Student: Which surface of the target does this minibinder cover? The target is an SCP2 domain-containing protein from Chloroflexota, and the binder has 89 residues.

Target: MPLTIAELMSKMPGAFLPEKATGVDAVVHFKFTGTEPGEWNATIREGKCEVAQGIPRKEPNMTLTADSADYIKIFTGELDGMKAFMEGKIKLGGDLNLAMKLMQMFKIR

Starting binder: MSRKKRPIAETILRIVKALILARRRTKRAAEEVERNAGGTAGGKAEIARLKRIEHRLAVAQMKLLWRLQRLVGEAEADRLLEGVLREIN

Co-folded model of the target and the binder:
Amino acid sequence: MPLTIAELMSKMPGAFLPEKATGVDAVVHFKFTGTEPGEWNATIREGKCEVAQGIPRKEPNMTLTADSADYIKIFTGELDGMKAFMEGKIKLGGDLNLAMKLMQMFKIR
Amino acid sequence: MSRKKRPIAETILRIVKALILARRRTKRAAEEVERNAGGTAGGKAEIARLKRIEHRLAVAQMKLLWRLQRLVGEAEADRLLEGVLREIN
Repeated sequence: MPLTIAELMSKMPGAFLPEKATGVDAVVHFKFTGTEPGEWNATIREGKCEVAQGIPRKEPNMTLTADSADYIKIFTGELDGMKAFMEGKIKLGGDLNLAMKLMQMFKIR
Repeated sequence: MSRKKRPIAETILRIVKALILARRRTKRAAEEVERNAGGTAGGKAEIARLKRIEHRLAVAQMKLLWRLQRLVGEAEADRLLEGVLREIN
């Protein structure tokens, strides 16, 4: 059974690397398109990452938009996140320095 | 930061500053087209074009930030970028 977006997002806190997020206090809005469309949010604060379905309650520091299948490939390591951004498979809004750090905050499967 | 790295870092930051300002101008232009012609096919096409330009500028900015981080390390890169952002507030 292939990995779903819901399963992936539930795994993100476990993949989180607190040492890469020193001093980060941020809200990230994920917007997925394609076969598993939906909106999710992550809060990174005090070395912890929490993920929930839905739009964020607070104005997000950044927004990531991607096709769900592409995002799954990034999480599994099949697709490089920076390359995906350069090719336009990921659209980033807001704080690009945070976005760059975000790509480093999670263990690649 | 070493003497050899400082001129390179300063050049990167100058270009990053220009990219941030260009992205702000592009976003404002897209917002203005939305207000003035957003319901028309021509307006929608122009908004899409401006968003594509903004994305290319964002890619260039990200590449330079990544190079800066490799050149001077994460902490110093963050500090230098904070300085640029204060300049353009």

Tutor: It covers a largely helical patch where the target's hydrophobic M82, F85, M86, L96 and M100 lie beside polar residues such as N97, K101 and Q104. The binder's second helix makes most of the contacts, with help from the first and third. Every structure and binding effect we discuss is a computed prediction rather than a measurement. Each step is compared with the working design, meaning the best so far.

Student: Does L65→F favour binding or disfavour it?

Tutor: It strongly disfavours predicted binding. L65, on the binder's second helix, rests against the target's M100. With phenylalanine there, the binder cannot be placed reliably, which suggests that the rigid ring is too bulky for the space. Leucine stays.

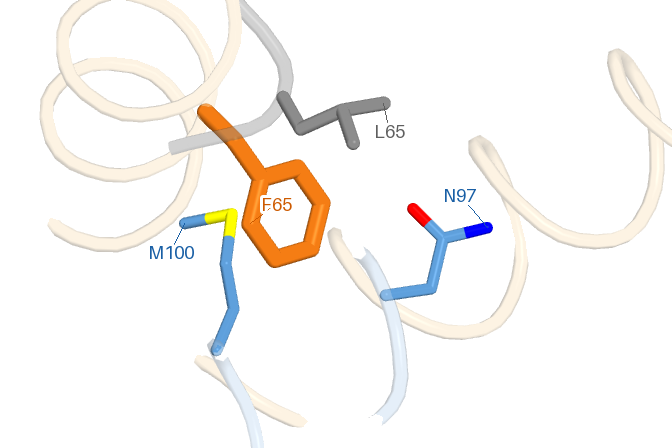
L65→F is shown near target N97 and M100, with the old side chain gray, the new one orange and the target's residues blue. These views use one predicted model apiece and draw its polar contacts as dashes; only those that persist from model to model count as bonds in the text.

Student: What happens to affinity when R23→T and L65→Y are introduced together?

Tutor: Predicted affinity falls sharply, so neither is kept. R23, on the first helix, lies against target L96, and L65 against target M100, but the variant has no dependable bound arrangement. Another aromatic ring at 65 may be the trouble, though this step cannot separate the edits.

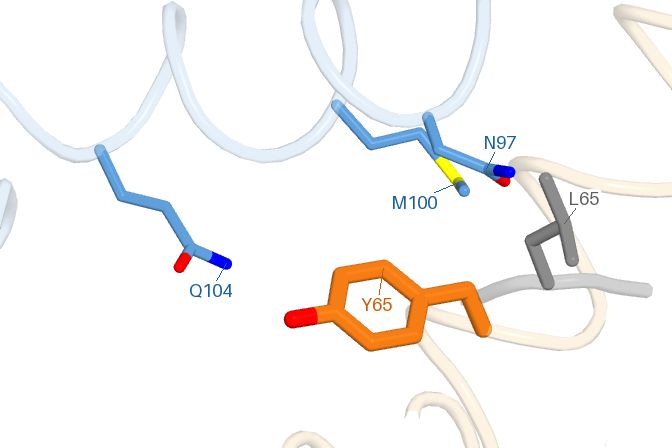
L65→Y is shown with target N97, M100 and Q104.

Student: Does Q69→L raise, lower or preserve binding?

Tutor: It lowers it in the prediction. Q69, on the second helix, hydrogen bonds to the target's Q104. Leucine's side chain cannot form that bond and only grazes Q104, so it probably gives up a polar contact for little packing in return. The edit is dropped.

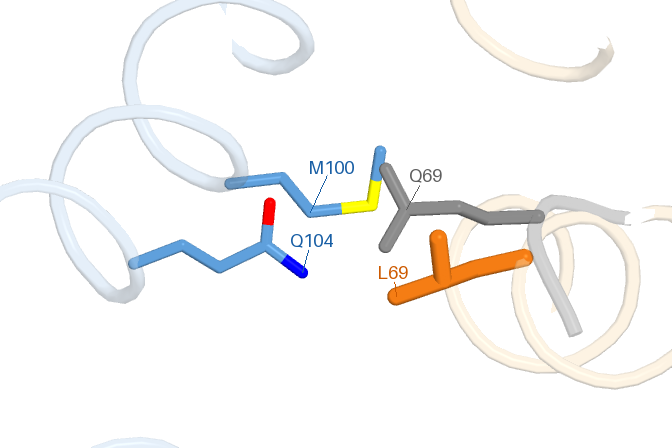
Q69→L is shown with target M100 and Q104.

Student: Would the A58→V variant bind less well than the working design?

Tutor: Yes, it is predicted to bind less well. Alanine on the second helix just brushes target F85 and L96, whereas valine presses against both. The binder's R23 and H55 gain hydrogen bonds to the target backbone at G94 and M86, respectively, but its M62 leaves target M82 and its Q69 loses the bond to target Q104. The branched side chain may shift how the helix sits, so alanine remains.

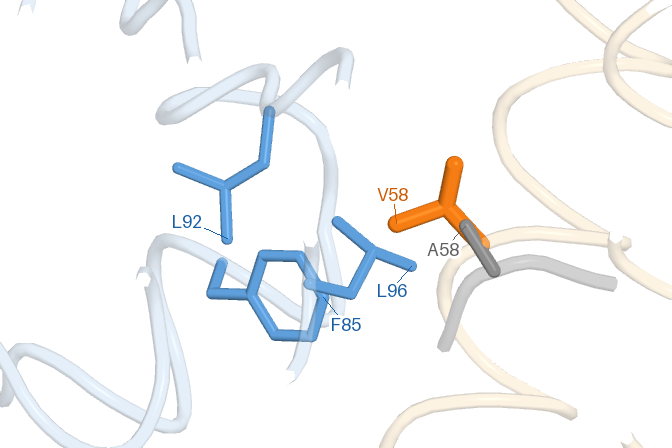
A58→V is shown with target F85, L92 and L96.

Student: R23→V: keep or toss, binding-wise?

Tutor: Toss; modelled binding worsens greatly. Arginine's long side chain reaches from the first helix to target L96, and with the short, branched valine no trustworthy complex emerges. That contact alone does not explain so large a loss.

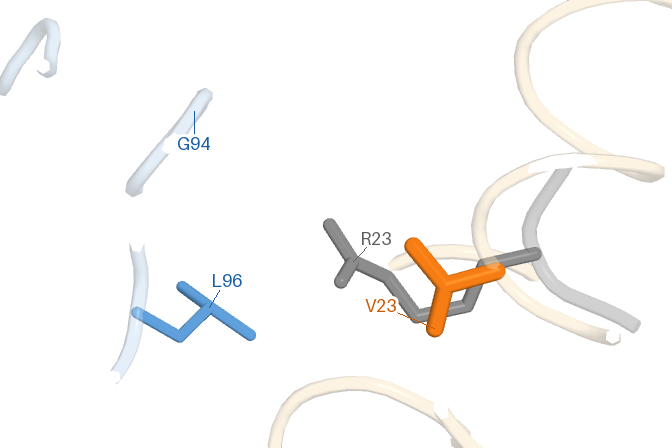
R23→V is shown with target G94 and L96.

Student: Would you expect R23→Y with Q69→K to loosen the binder's hold?

Tutor: Yes, the predicted hold loosens greatly, and the pair is set aside. The original residues meet target L96 and Q104, respectively. The variant's placement is too uncertain to say what the tyrosine ring or the charged lysine does instead.

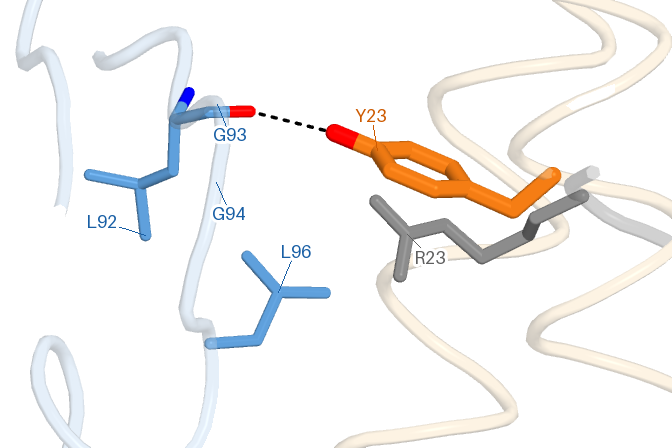
R23→Y is shown with target L92, G93, G94 and L96.

Student: Do H55→D and Q69→I together favour binding or disfavour it?

Tutor: They heavily disfavour computed binding, and neither goes forward. H55, on the second helix, lies against target F85 and K91 and hydrogen bonds to the backbone of that F85. Aspartate lacks the ring, and isoleucine cannot replace Q69's bond to target Q104. Either could matter, but there is no reliable complex to inspect.

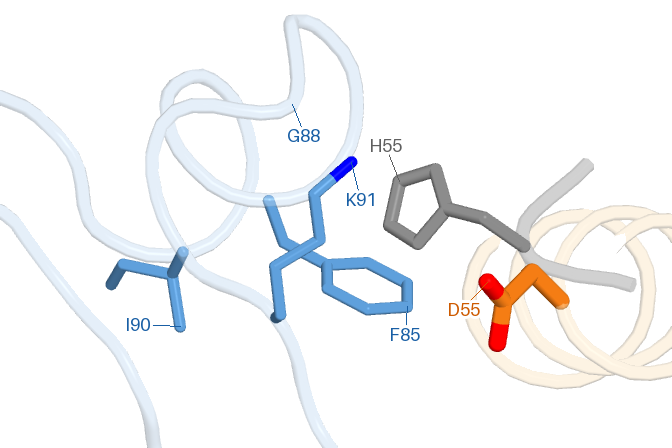
H55→D is shown with target F85, G88, I90 and K91.

Student: What happens to affinity with Q69→K alone?

Tutor: Predicted affinity rises, and K69 joins the working design. In place of glutamine's bond to target Q104, lysine hydrogen bonds to target N97 and lies along target M100. Its flexible carbon chain and polar tip seem to suit that mixed surface. The binder's R23 also gains bonds to the target backbone at L92 and G94, and its A58 settles against target F85. This points to tyrosine as the problem when the edit was paired with R23→Y.

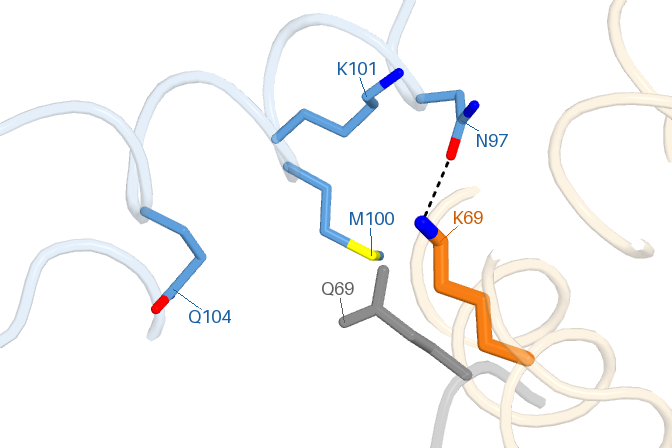
Q69→K is shown with target N97, M100, K101 and Q104.

Student: Tell me whether H55→L with W66→I raises, lowers or preserves binding.

Tutor: It lowers predicted binding severely and is discarded. H55 meets target F85, G88 and K91, while W66, further along the second helix, covers target M82 and M100. The variant finds no convincing position. Both rings are gone, along with histidine's ability to bond to the target backbone, so neither edit can take the blame alone.

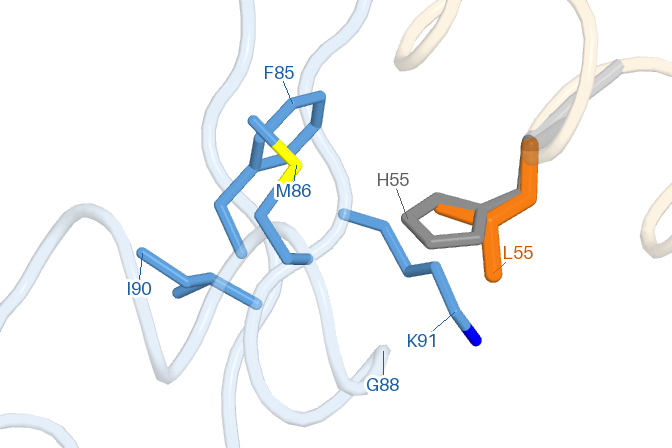
H55→L is shown with target F85, M86, G88, I90 and K91, with the variant laid onto the earlier design's pose.

Student: Would a variant with E54→R and D78→E bind less well than the working design?

Tutor: Yes, less well by prediction, so both are left out. E54, on the second helix, skims target L92, while arginine makes no lasting contact. D78, on the third helix, hydrogen bonds to target N97 and forms a salt bridge with target K101. The longer glutamate keeps the bridge and leans on that lysine but loses the hydrogen bond. The binder's R23 also loses its bond to target L92. Reach may matter at 78, although the edits are not separated.

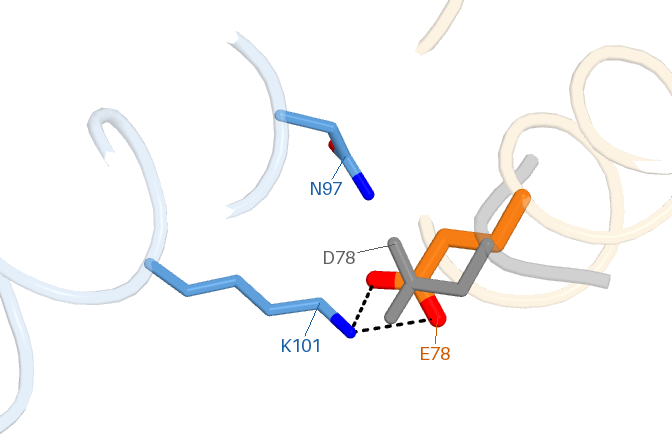
D78→E is shown with target N97 and K101.

Student: K69→Y: keep or toss?

Tutor: Toss; expected binding is far worse. Tyrosine still hydrogen bonds to target N97, and it packs against both that residue and target M100. Elsewhere, however, the binder's L65 comes off target M100 and its R23 loses the bonds to target L92 and G94. The ring may preserve local contacts at the expense of the wider fit.

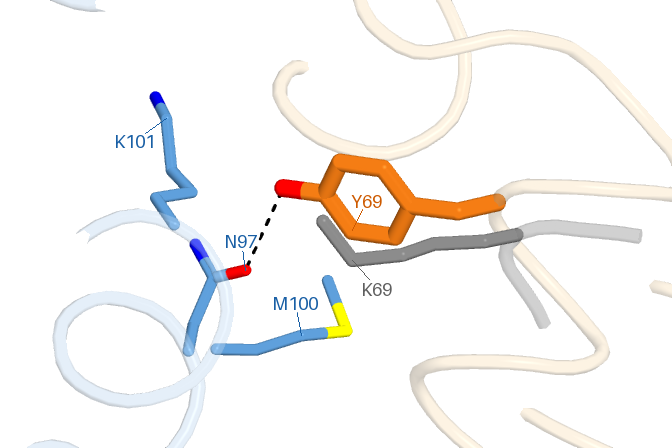
K69→Y is shown with target N97, M100 and K101.

Student: Would you expect K51→E with W66→M to loosen the hold?

Tutor: No, the modelled hold tightens, and both enter the working design. Position 51, on the second helix, has no stable target contact before or after, and methionine at 66 meets target M82 and M100 just as tryptophan does. A flexible chain might fit those methionines more easily, or the charge reversal might help indirectly. The contacts do not settle it.

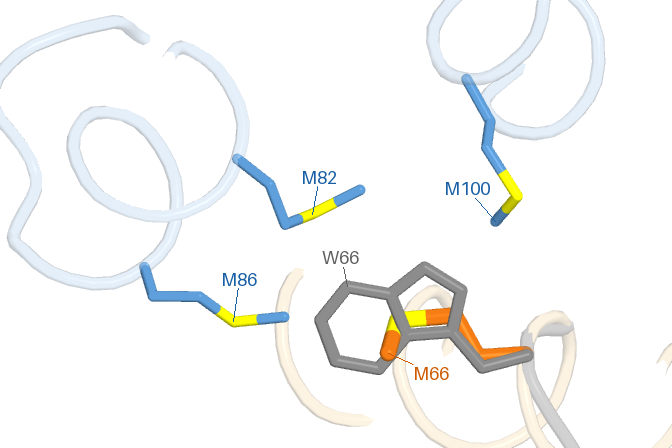
W66→M is shown with target M82, M86 and M100.

Student: Do K69→Q and L81→F favour binding or disfavour it?

Tutor: They disfavour it in the prediction and are not adopted. Glutamine touches target M100 but lacks lysine's bond to target N97, and the binder's M66 slips off target M100. On the third helix, L81 rests on target N97, while phenylalanine also reaches target D95. The loss agrees with lysine's earlier advantage over glutamine, though the ring may contribute.

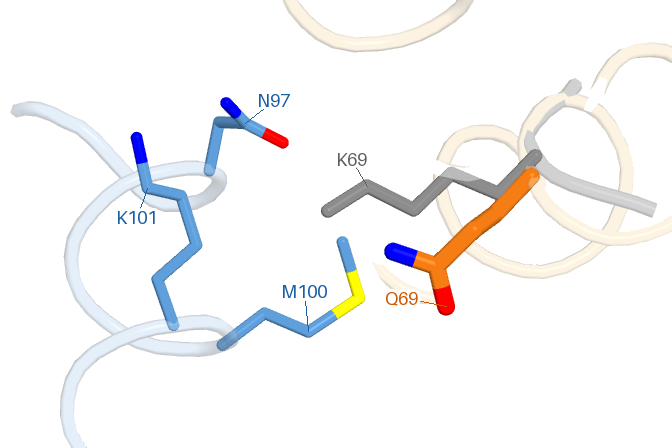
K69→Q is shown with target N97, M100 and K101.

Student: What happens to affinity when R23→L and M66→L are introduced?

Tutor: Computed affinity holds roughly steady, and the working design is unchanged. Leucine at 23 gives up arginine's packing against target L96 and its backbone bonds to target L92 and G94. Leucine at 66 keeps target M100 but loses target M82, and the binder's H55 loses its bond to target F85. The contacts do not explain this tolerance, but those bonds appear dispensable here.

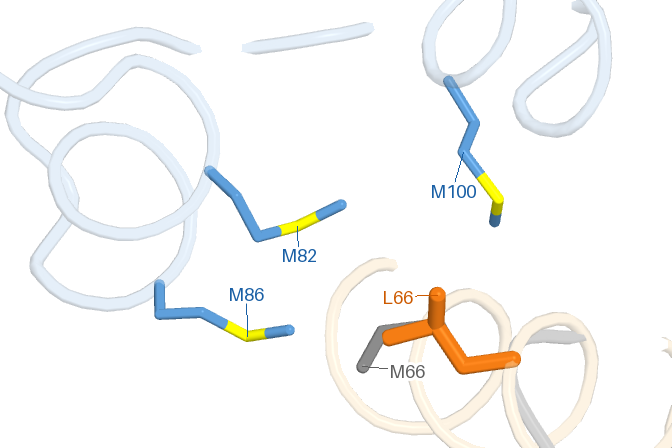
M66→L is shown with target M82, M86 and M100.

Student: Does Q61→R raise, lower or preserve binding?

Tutor: It lowers predicted binding a great deal. Either side chain reaches target L96 from the second helix, but with arginine the binder's R23, A58 and M62 lose their packing against target L96, F85 and M86, respectively. A longer, charged residue may unsettle the fit across this hydrophobic patch. Glutamine stays.

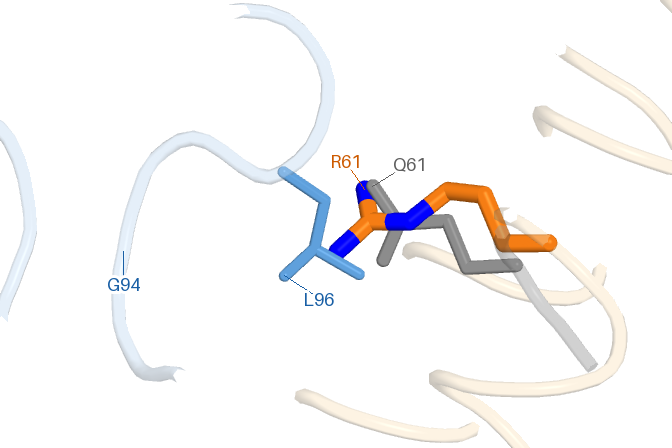
Q61→R is shown with target G94 and L96.

Student: Would the variant with R23→M and Q61→M bind less well than the working design?

Tutor: Yes, it is expected to bind far less well, so neither is retained. Both methionines touch target L96, as the original residues do, but position 23 loses its backbone bonds and the binder's M66 leaves target M100. Since the variant with leucine at 23 manages without those bonds, position 61 is a plausible but unproven cause.

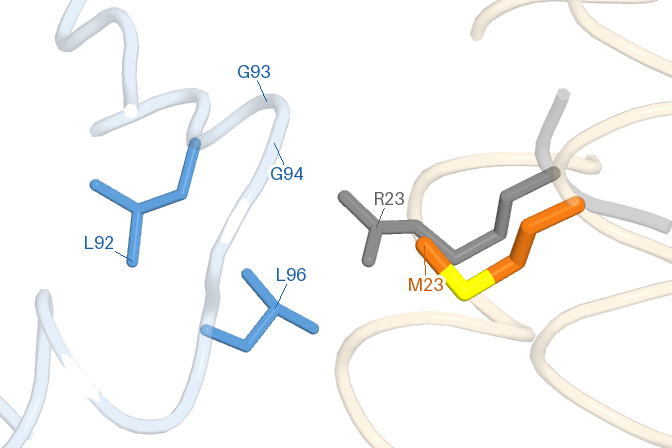
R23→M is shown with target L92, G93, G94 and L96.

Student: L81→A: keep or toss, as far as binding goes?

Tutor: Either; predicted binding is about the same, and the working design retains leucine. Alanine still touches target N97. The binder's K69 loses its bond to that residue, while its D78 and L85 gain packing against target K101 and D95, respectively. These shifts may offset each other, and bulk at 81 seems unnecessary.

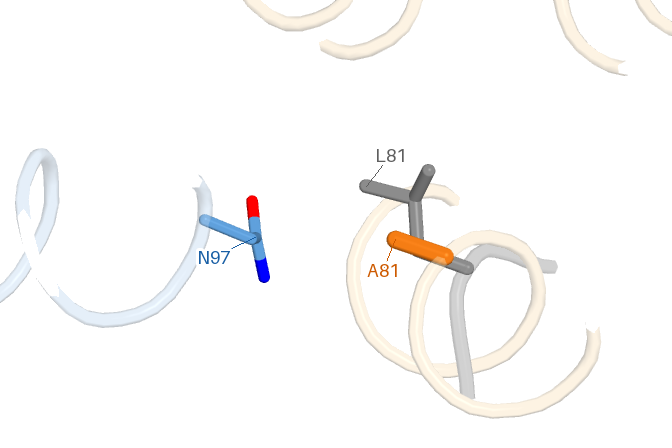
L81→A is shown with target N97.

Student: Would you expect L85→K to loosen the binder's hold?

Tutor: No, it tightens the predicted hold and is carried forward. The binder's L85, on the third helix, scarcely reaches D95 in a target loop. Lysine forms a salt bridge with that aspartate, so the gain probably comes from giving its negative charge a partner.

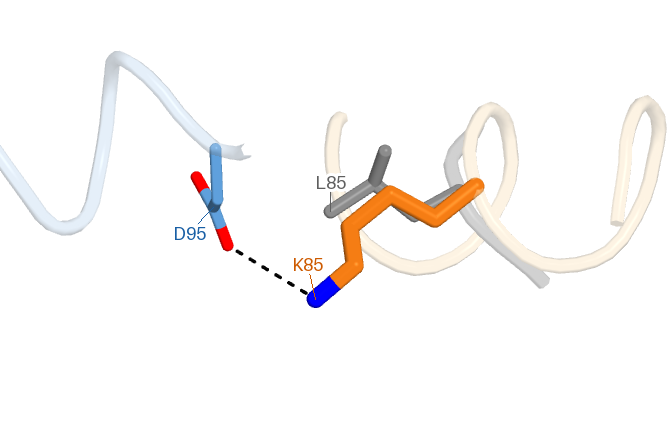
L85→K is shown with target D95.

Student: Which design is best overall?

Tutor: The one carrying K51→E, W66→M, Q69→K and L85→K. It is predicted to bind far better than the start, and its interface is modelled with confidence.

Final binder: MSRKKRPIAETILRIVKALILARRRTKRAAEEVERNAGGTAGGKAEIARLERIEHRLAVAQMKLLMRLKRLVGEAEADRLLEGVKREIN

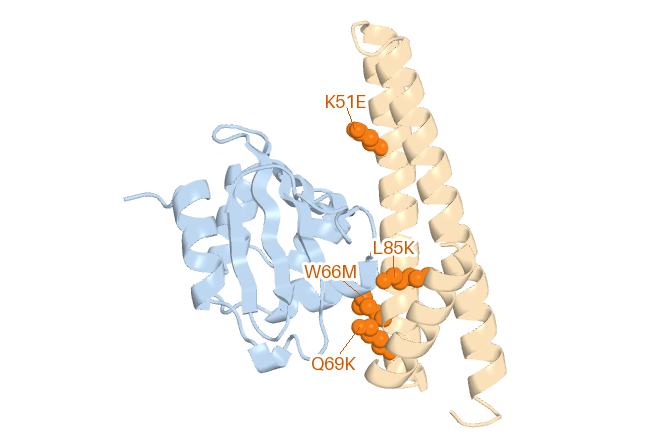
The whole final complex is shown with the target pale blue, the binder pale orange and the side chains that differ from the start as orange spheres.

Student: What does this target want from a binder?

Tutor: The predictions favour a closely fitted second helix across the target's F85, M86, L96 and M100. On the binder, that means a small alanine at 58, glutamine at 61, leucine at 65 and methionine at 66, the last supported only together with E51. The binder's V59, M62 and K63 also pack there but are never varied. Its H55 and R23 add packing and bonds to the target backbone, although H55 is changed only in pairs and one variant tolerates leucine at 23.

Along the polar edge, they favour lysine at 69 for target N97 and M100, aspartate at 78 for target N97 and K101, and lysine at 85 for target D95. They argue against aromatic rings at binder positions 65 and 69, leucine at 69, valine or tyrosine at 23, valine at 58 and arginine at 61. A larger side chain can keep or add local contacts while costing others, so judge each edit across the whole interface.